Lecture notes: a nanobody on the sporulation protein YabP

The target is YabP, a sporulation protein from Eubacteriales; the sequence below may be one domain of it.

Target, YabP: MVDPKITNEAKASHNLILNNRKKADMTGVTDVDNFNEDYILLHTELGYMEIRGSSLRIVKLDVENKKLSVEGEIAAIIYDDKSAKKATKGFWGK

Starting nanobody: QVQLVESGGGLVQPGGSLRLSCVDSRSGVTYVLINWYRQAPGKERELVAALVFDRRTNYADSVKGRFTISRDNAKNTVYLQMRDLKPEDTAVYYCNLVARSTGEPTPWGQGTQVTVSS

Here is the predicted structure of the unmutated complex.
Amino acid sequence: MVDPKITNEAKASHNLILNNRKKADMTGVTDVDNFNEDYILLHTELGYMEIRGSSLRIVKLDVENKKLSVEGEIAAIIYDDKSAKKATKGFWGK
Amino acid sequence: QVQLVESGGGLVQPGGSLRLSCVDSRSGVTYVLINWYRQAPGKERELVAALVFDRRTNYADSVKGRFTISRDNAKNTVYLQMRDLKPEDTAVYYCNLVARSTGEPTPWGQGTQVTVSS
């Protein structure tokens, strides 16, 4: 995080920090689509994303600042490139 | 000042039921995330149930169909209804809440002991 004062349109709207594959701290998260201990499906300002792993859980959720944190054993973080323009598409098999 | 108190645990026979409560001392709090965890002796704390935005729930596979998260906003209380309890459910149970105003989880409480034995 660089500056707490953010203009509407000057900054990147989604960032992710992955710590030891056990914690992911994210900005620019706009919705939680579905989740369980094996995967978490999120809407971000850069499109739909999926976190895959085991023992996954959402531990922080700041709606006003669009922040979300996940803990668990993180195996993969996957973005849907097609959804970057249309954030309403489901990910494979849905 | 945030103080969470878990209660409702006890000794119960296999197949029995308990309803755990989690009381927040604050009034008028809107929760965006409600998590229930448990910790058995010698094991790490594990998530057993989660509720996001009062509409999306998930349960650990080991408790799915037997446990239910709910809340009573008038009493500022969160519940975990446990049915068909098994010896494997023996643990200290903790709630952890995230208020809309803070986005951060509450500090851990002391938890409430659930013991399932014949």

Both chains are numbered sequentially from their first residue, so the nanobody numbers follow no antibody scheme. The structures are all modelled, and the verdicts on binding are predictions of interface quality that no experiment has tested.

The site on the target is built mainly from two strands, D31 to N36 and R57 to D62. V63 and E64 follow in a helix, and the loop residues E37, S55, G90 and F91 lie around the edge. It is a mixed surface: greasy side chains (V32, F35, I58, V59, L61, V63, F91) sit among charged ones (D31, D33, R57, K60, D62).

In the starting model, the binder's CDR1 used V32 against L61 and V63, and L33 against I58 and V59. In CDR2, A50 and V52 met F35, F53 met L61 and V63, and R55 and R56 served the acidic end around D31 and D33. In CDR3, G103 shared a backbone hydrogen bond with L61, and E104 paired with K60. Each step below changed one or two binder residues in the working design, meaning the best design so far.

Step 1. The mutations were N35T/R55G. N35, in CDR1, hydrogen-bonded through its side chain to the backbone of the target's I58; R55, in CDR2, formed a salt bridge with D31. Predicted binding was much weaker, and the starting design remained the working design. The model gave no trustworthy placement for the variant, so its new contacts cannot be read. Glycine has no charge to offer D31, which may have contributed, but the two mutations were not separated.

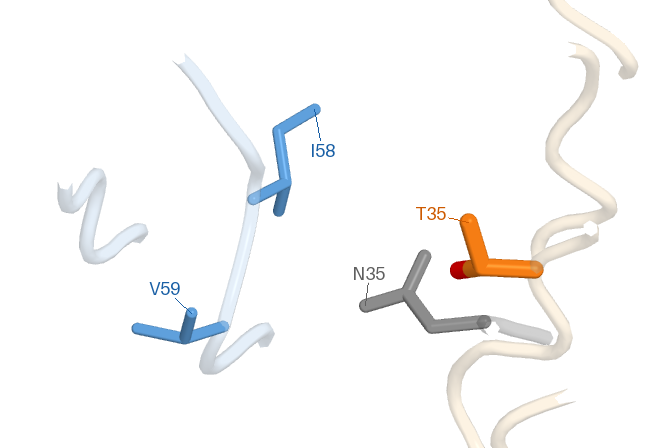
Close-up of N35T, with the old side chain in gray, the new one in orange and target residues I58 and V59 in blue. Throughout, dashed lines are the polar contacts of just the one model drawn; the text follows the consensus of the predictions, so the two can differ.

Step 2. The mutation was V98I, in CDR3. V98 made only marginal contact with the target's V59 and L61. Predicted binding was weaker, so V98 stayed. I98 did reach K60, but elsewhere L33 lost its packing on V59 and N35 its hydrogen bond to the backbone of I58. The extra contact perhaps did not repay those losses.

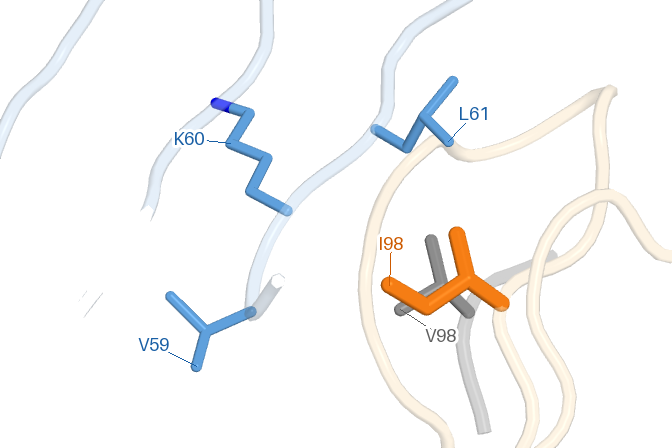
Close-up of V98I with target residues V59, K60 and L61.

Step 3. The mutation was G103K, in CDR3. G103 had no side chain to offer, but its backbone was hydrogen-bonded to that of the target's L61. Predicted binding was much weaker, and glycine was kept. No reliable pose emerged, so there were no new contacts to interpret. Repulsion between the lysine and the target's K60 is one possible factor, though D62, of opposite charge, is also nearby; the model does not settle the matter.

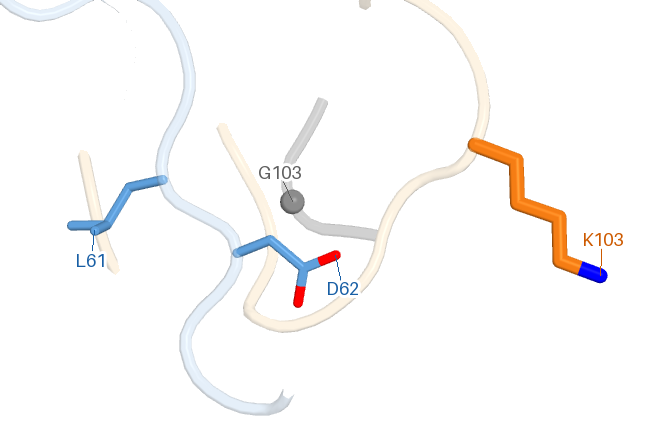
Close-up of G103K, the variant laid onto the earlier design's pose, with target residues L61 and D62.

Step 4. The mutations were V52I/P105I. V52, in CDR2, packed on the target's V32 and F35, while P105, in CDR3, only grazed V59 and K60. Predicted binding was stronger, and both mutations entered the working design. I52 kept the same two partners. I105 packed on V59 and gained a backbone-to-backbone hydrogen bond with it. The binder also shifted on the target: L33 now met F35, while N35 lost its bond to I58. Added greasy surface beside V59 plausibly helped, but the pair was tested only together.

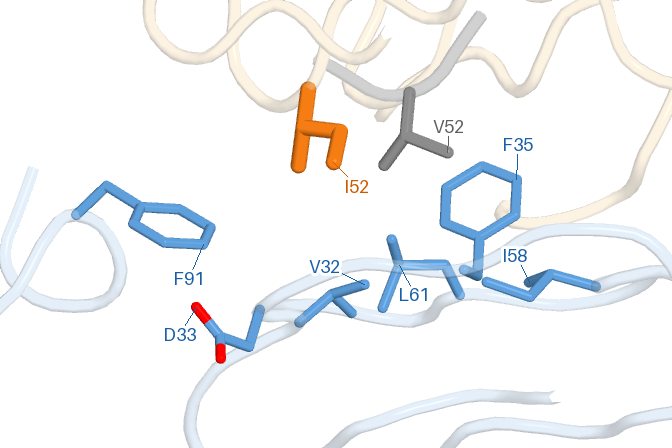
Close-up of V52I with target residues V32, D33, F35, I58, L61 and F91.

Step 5. The mutations were I52L/F53L, neighbors in CDR2. I52 packed on the target's V32 and F35; F53 packed on L61, F91 and W92. Predicted binding was much weaker, and the working design kept I52 and F53. The variant had no dependable pose. Both replacements were still greasy, so loss of hydrophobic character cannot be the explanation, and the contacts do not supply another.

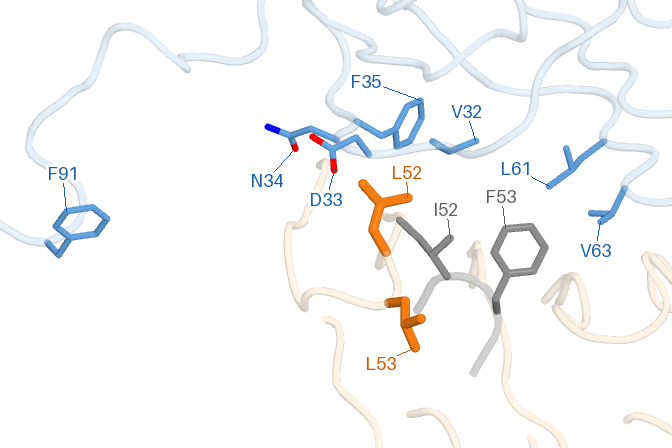
Close-up of I52L and F53L with target residues V32, D33, N34, F35, L61, V63 and F91.

Step 6. The mutation was G103N, returning to the CDR3 glycine whose backbone was bonded to the target's L61. Predicted binding was stronger, and N103 joined the working design. The backbone bond survived, and the new side chain packed on K60 and D62 and hydrogen-bonded to D62. E104 lost its salt bridge with K60. A likely reason for the gain is that an uncharged polar side chain could use this charged neighborhood where glycine could not.

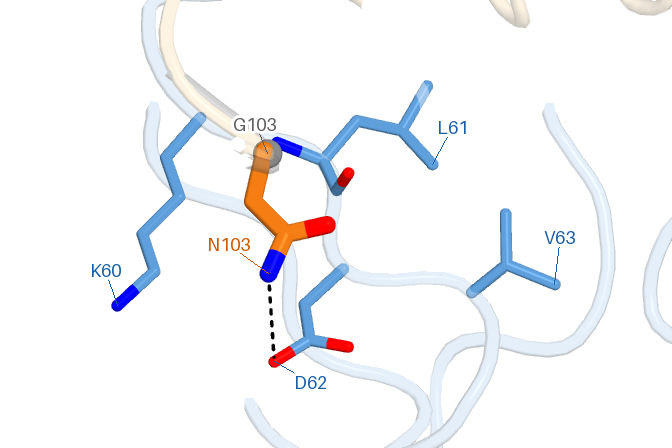
Close-up of G103N with target residues K60, L61, D62 and V63.

Step 7. The mutations were A50L/R56N, both in CDR2. A50 packed on the target's F35. R56 formed a salt bridge with D31, hydrogen-bonded to the backbone of V32 and packed on D33. Predicted binding was weaker, and neither mutation was kept. L50 still packed on F35, but N56 retained only a hydrogen bond to the backbone of D33. Losing a positive charge beside D31 is a plausible cost, although the part played by A50L remains unknown.

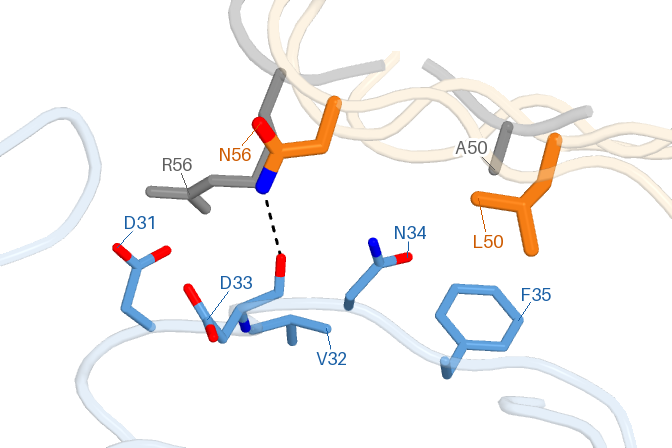
Close-up of R56N and A50L with target residues D31, V32, D33, N34 and F35.

Step 8. The mutations were F53V/V98I. F53, in CDR2, packed on the target's D31, V32, L61 and V63; V98, in CDR3, just brushed L61. Predicted binding was stronger, and both mutations were carried forward. V53 had no lasting contact with the target, while I98 packed on K60 and L61. R55 gained packing on F91, and N58 now bonded to the backbone of D33 instead of F35. The larger I98 may have helped cover L61, but its effect was not isolated from that of F53V.

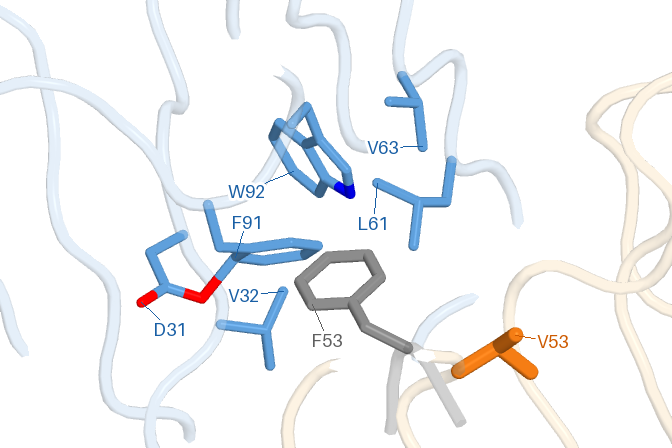
Close-up of F53V with target residues D31, V32, L61, V63, F91 and W92.

Step 9. The mutation was N103D, in CDR3. N103 packed on the target's K60, L61 and D62, shared a backbone hydrogen bond with L61 and bonded to D62 through its side chain. Predicted binding was much weaker, and N103 stayed. The binder moved, and D103 held no stable contact with the target. V32 also lost V63, and R56 lost its packing on D33. Aspartate is close to asparagine in size but negatively charged, so repulsion from D62 is the likely reason.

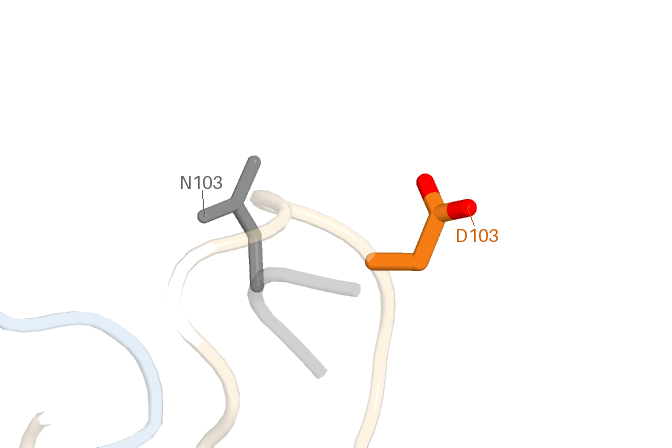
Close-up of N103D, the old binder laid onto the new pose, with no target residue close enough to be drawn.

Step 10. The mutation was L33Y, in CDR1. L33 packed on the target's F35 and I58. Predicted binding was weaker, and leucine was retained. Y33 packed on the same two residues, and R56 even gained a salt bridge with D33. Against that, R55 lost its packing on F91 and N58 its bond to the backbone of D33. The larger, more polar ring may have suited this greasy patch less well, but the contacts at position 33 itself do not show why.

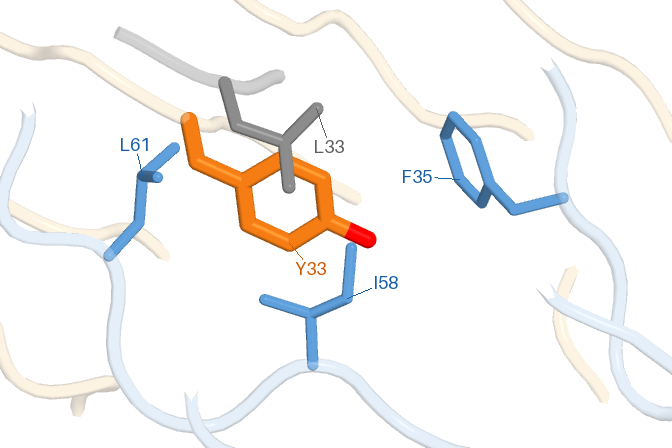
Close-up of L33Y with target residues F35, I58 and L61.

Step 11. The mutations were V32I/N96I. V32, in CDR1, packed on the target's L61 and V63; N96, in CDR3, was only just within reach of R57. Predicted binding was weaker, and the working design was unchanged. Both isoleucines had the same neighbors as the residues they replaced. The one recorded loss was R55's packing on F91, which is too little to explain the result or to assign it to either mutation.

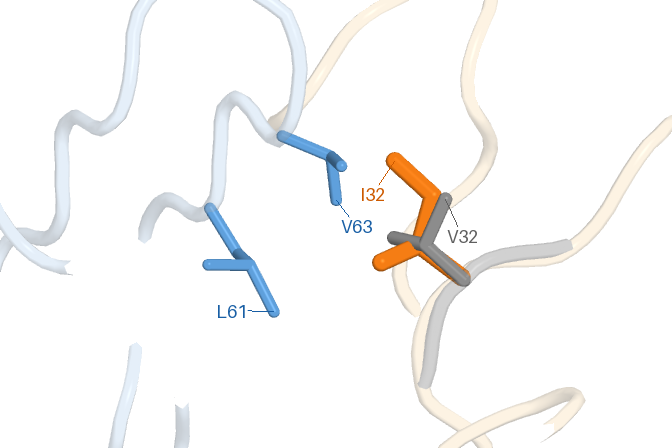
Close-up of V32I with target residues L61 and V63.

Step 12. The mutation was I105D, in CDR3. I105 packed on the target's V59 and shared a backbone hydrogen bond with it. Predicted binding was much weaker, and I105 stayed. D105 kept both contacts and added a salt bridge with R57, yet this did not rescue the design. A charged group placed against greasy V59 was probably costly, more so than the new salt bridge could repay.

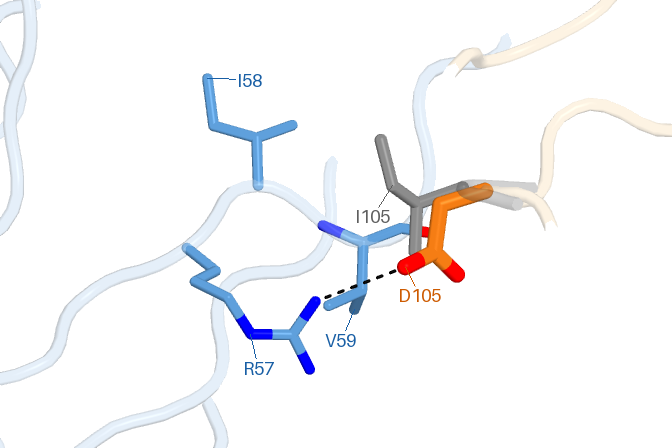
Close-up of I105D with target residues R57, I58 and V59.

Step 13. The mutation was N103L. N103 still packed on the target's K60, L61 and D62, with a side-chain hydrogen bond to D62 and a backbone one to L61. Predicted binding was essentially unchanged, so the working design kept N103. L103 preserved the backbone bond and the packing on D62, but lost the side-chain bond. That bond therefore seems dispensable in the model, perhaps because leucine's greasy bulk compensated.

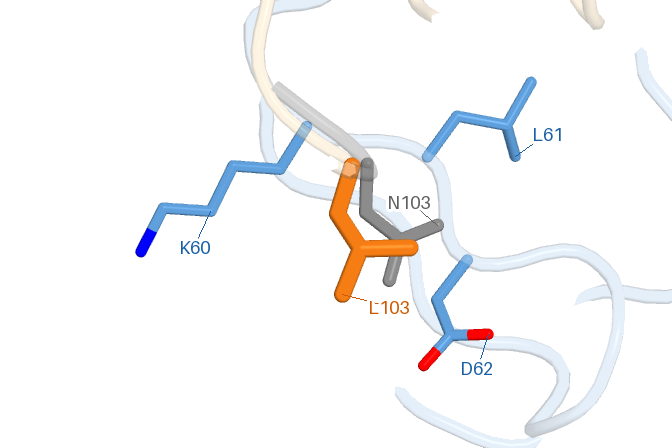
Close-up of N103L with target residues K60, L61 and D62.

Step 14. The mutations were N35V/R56E. N35, in CDR1, lay at the margin of contact with the target's F35. R56, in CDR2, held D31 by a salt bridge, bonded to the backbone of V32 and packed on D33. Predicted binding was weaker, and both original residues were kept. V35 remained marginal, while E56 had no steady partner. Placing a negative charge near D31 and D33 is the likelier problem, though N35V was not tested alone.

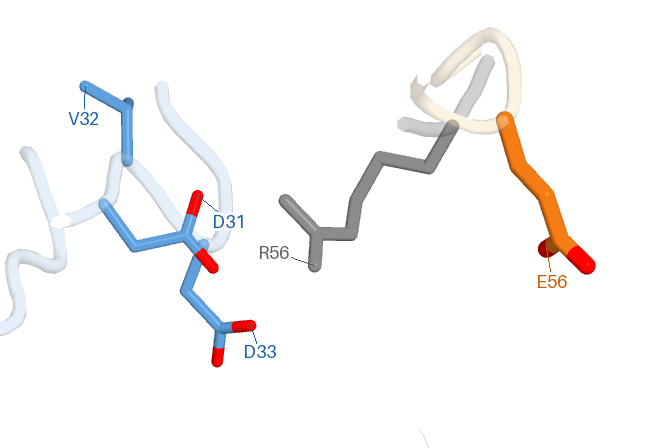
Close-up of R56E with target residues D31, V32 and D33.

Step 15. The mutations were R55A/I105T. R55, in CDR2, formed a salt bridge with the target's D31 and packed on F91; I105, in CDR3, packed on V59 and shared a backbone hydrogen bond with it. Predicted binding was much weaker, and neither mutation was adopted. A55 touched nothing steadily, whereas T105 kept both contacts with V59. The lost charge opposite D31 probably mattered, but threonine's greater polarity may have contributed too.

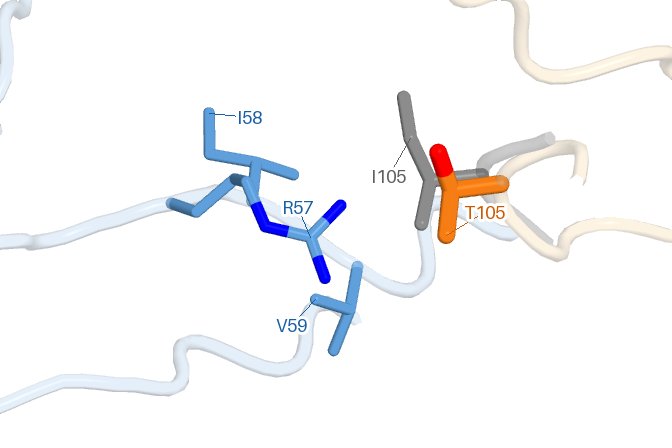
Close-up of I105T with target residues R57, I58 and V59.

Step 16. The mutations were L33E/R55V. L33, in CDR1, packed on the target's F35 and I58; R55, in CDR2, paired with D31 and packed on F91. Predicted binding was much weaker, and the working design stood. The model could not place this variant with any confidence. A charge set against F35 and I58, and the loss of one opposite D31, are both plausible causes that this test cannot separate.

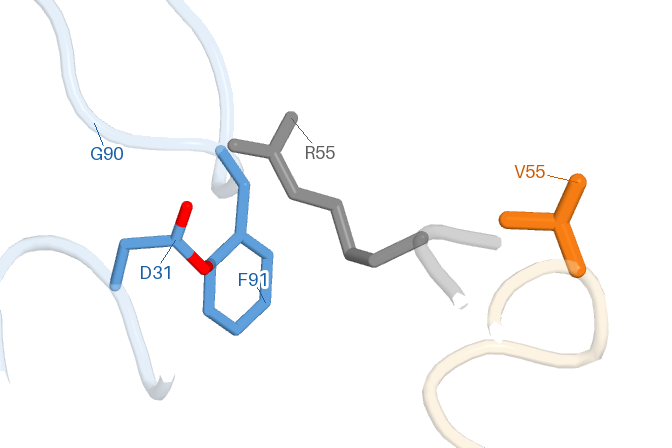
Close-up of R55V, the variant laid onto the earlier design's pose, with target residues D31, G90 and F91.

The best design overall was the one reached at step 8. It carries V52I, F53V, V98I, G103N and P105I, and its predicted binding is far stronger than that of the starting nanobody.

Final nanobody: QVQLVESGGGLVQPGGSLRLSCVDSRSGVTYVLINWYRQAPGKERELVAALIVDRRTNYADSVKGRFTISRDNAKNTVYLQMRDLKPEDTAVYYCNLIARSTNEITPWGQGTQVTVSS

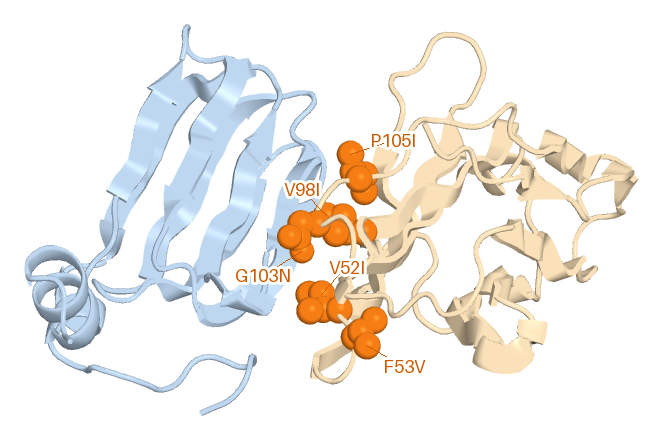
The whole final complex, with the target in pale blue, the binder in pale orange and the side chains that differ from the start as orange spheres.

What does this target want from a binder? The predictions favor greasy side chains over its greasy center. V32 covers L61 and V63, L33 covers F35 and I58, and I105 sits on V59. At 33, tyrosine alone was worse, and glutamate failed in company with R55V. At 105, aspartate alone was much worse, and threonine failed alongside R55A.

At the acidic end, the predictions favor arginine at 55 and 56, facing D31 and D33. Every replacement tried there accompanied a weaker prediction, but always with a second mutation, so the case is consistent rather than proven.

At 103, a side chain that is uncharged is favored, next to K60 and D62. Asparagine improved on glycine and leucine matched asparagine, while lysine and aspartate were both much worse. The backbone bond to L61 was present in all three of the tolerated versions.

Some lessons depend on context. I98 was unfavorable alone in the starting design, yet belonged to a winning pair with F53V later. Position 53 appears not to need a target contact, since V53 makes none in the final model. I52 arrived in a successful pair, and leucine there failed only together with F53L.

Above all, the predictions advise against placing a negative charge beside D31, D33 or D62, or a charge of either sign against the greasy center. They also warn against counting contacts: D105 gained a salt bridge and still fared much worse.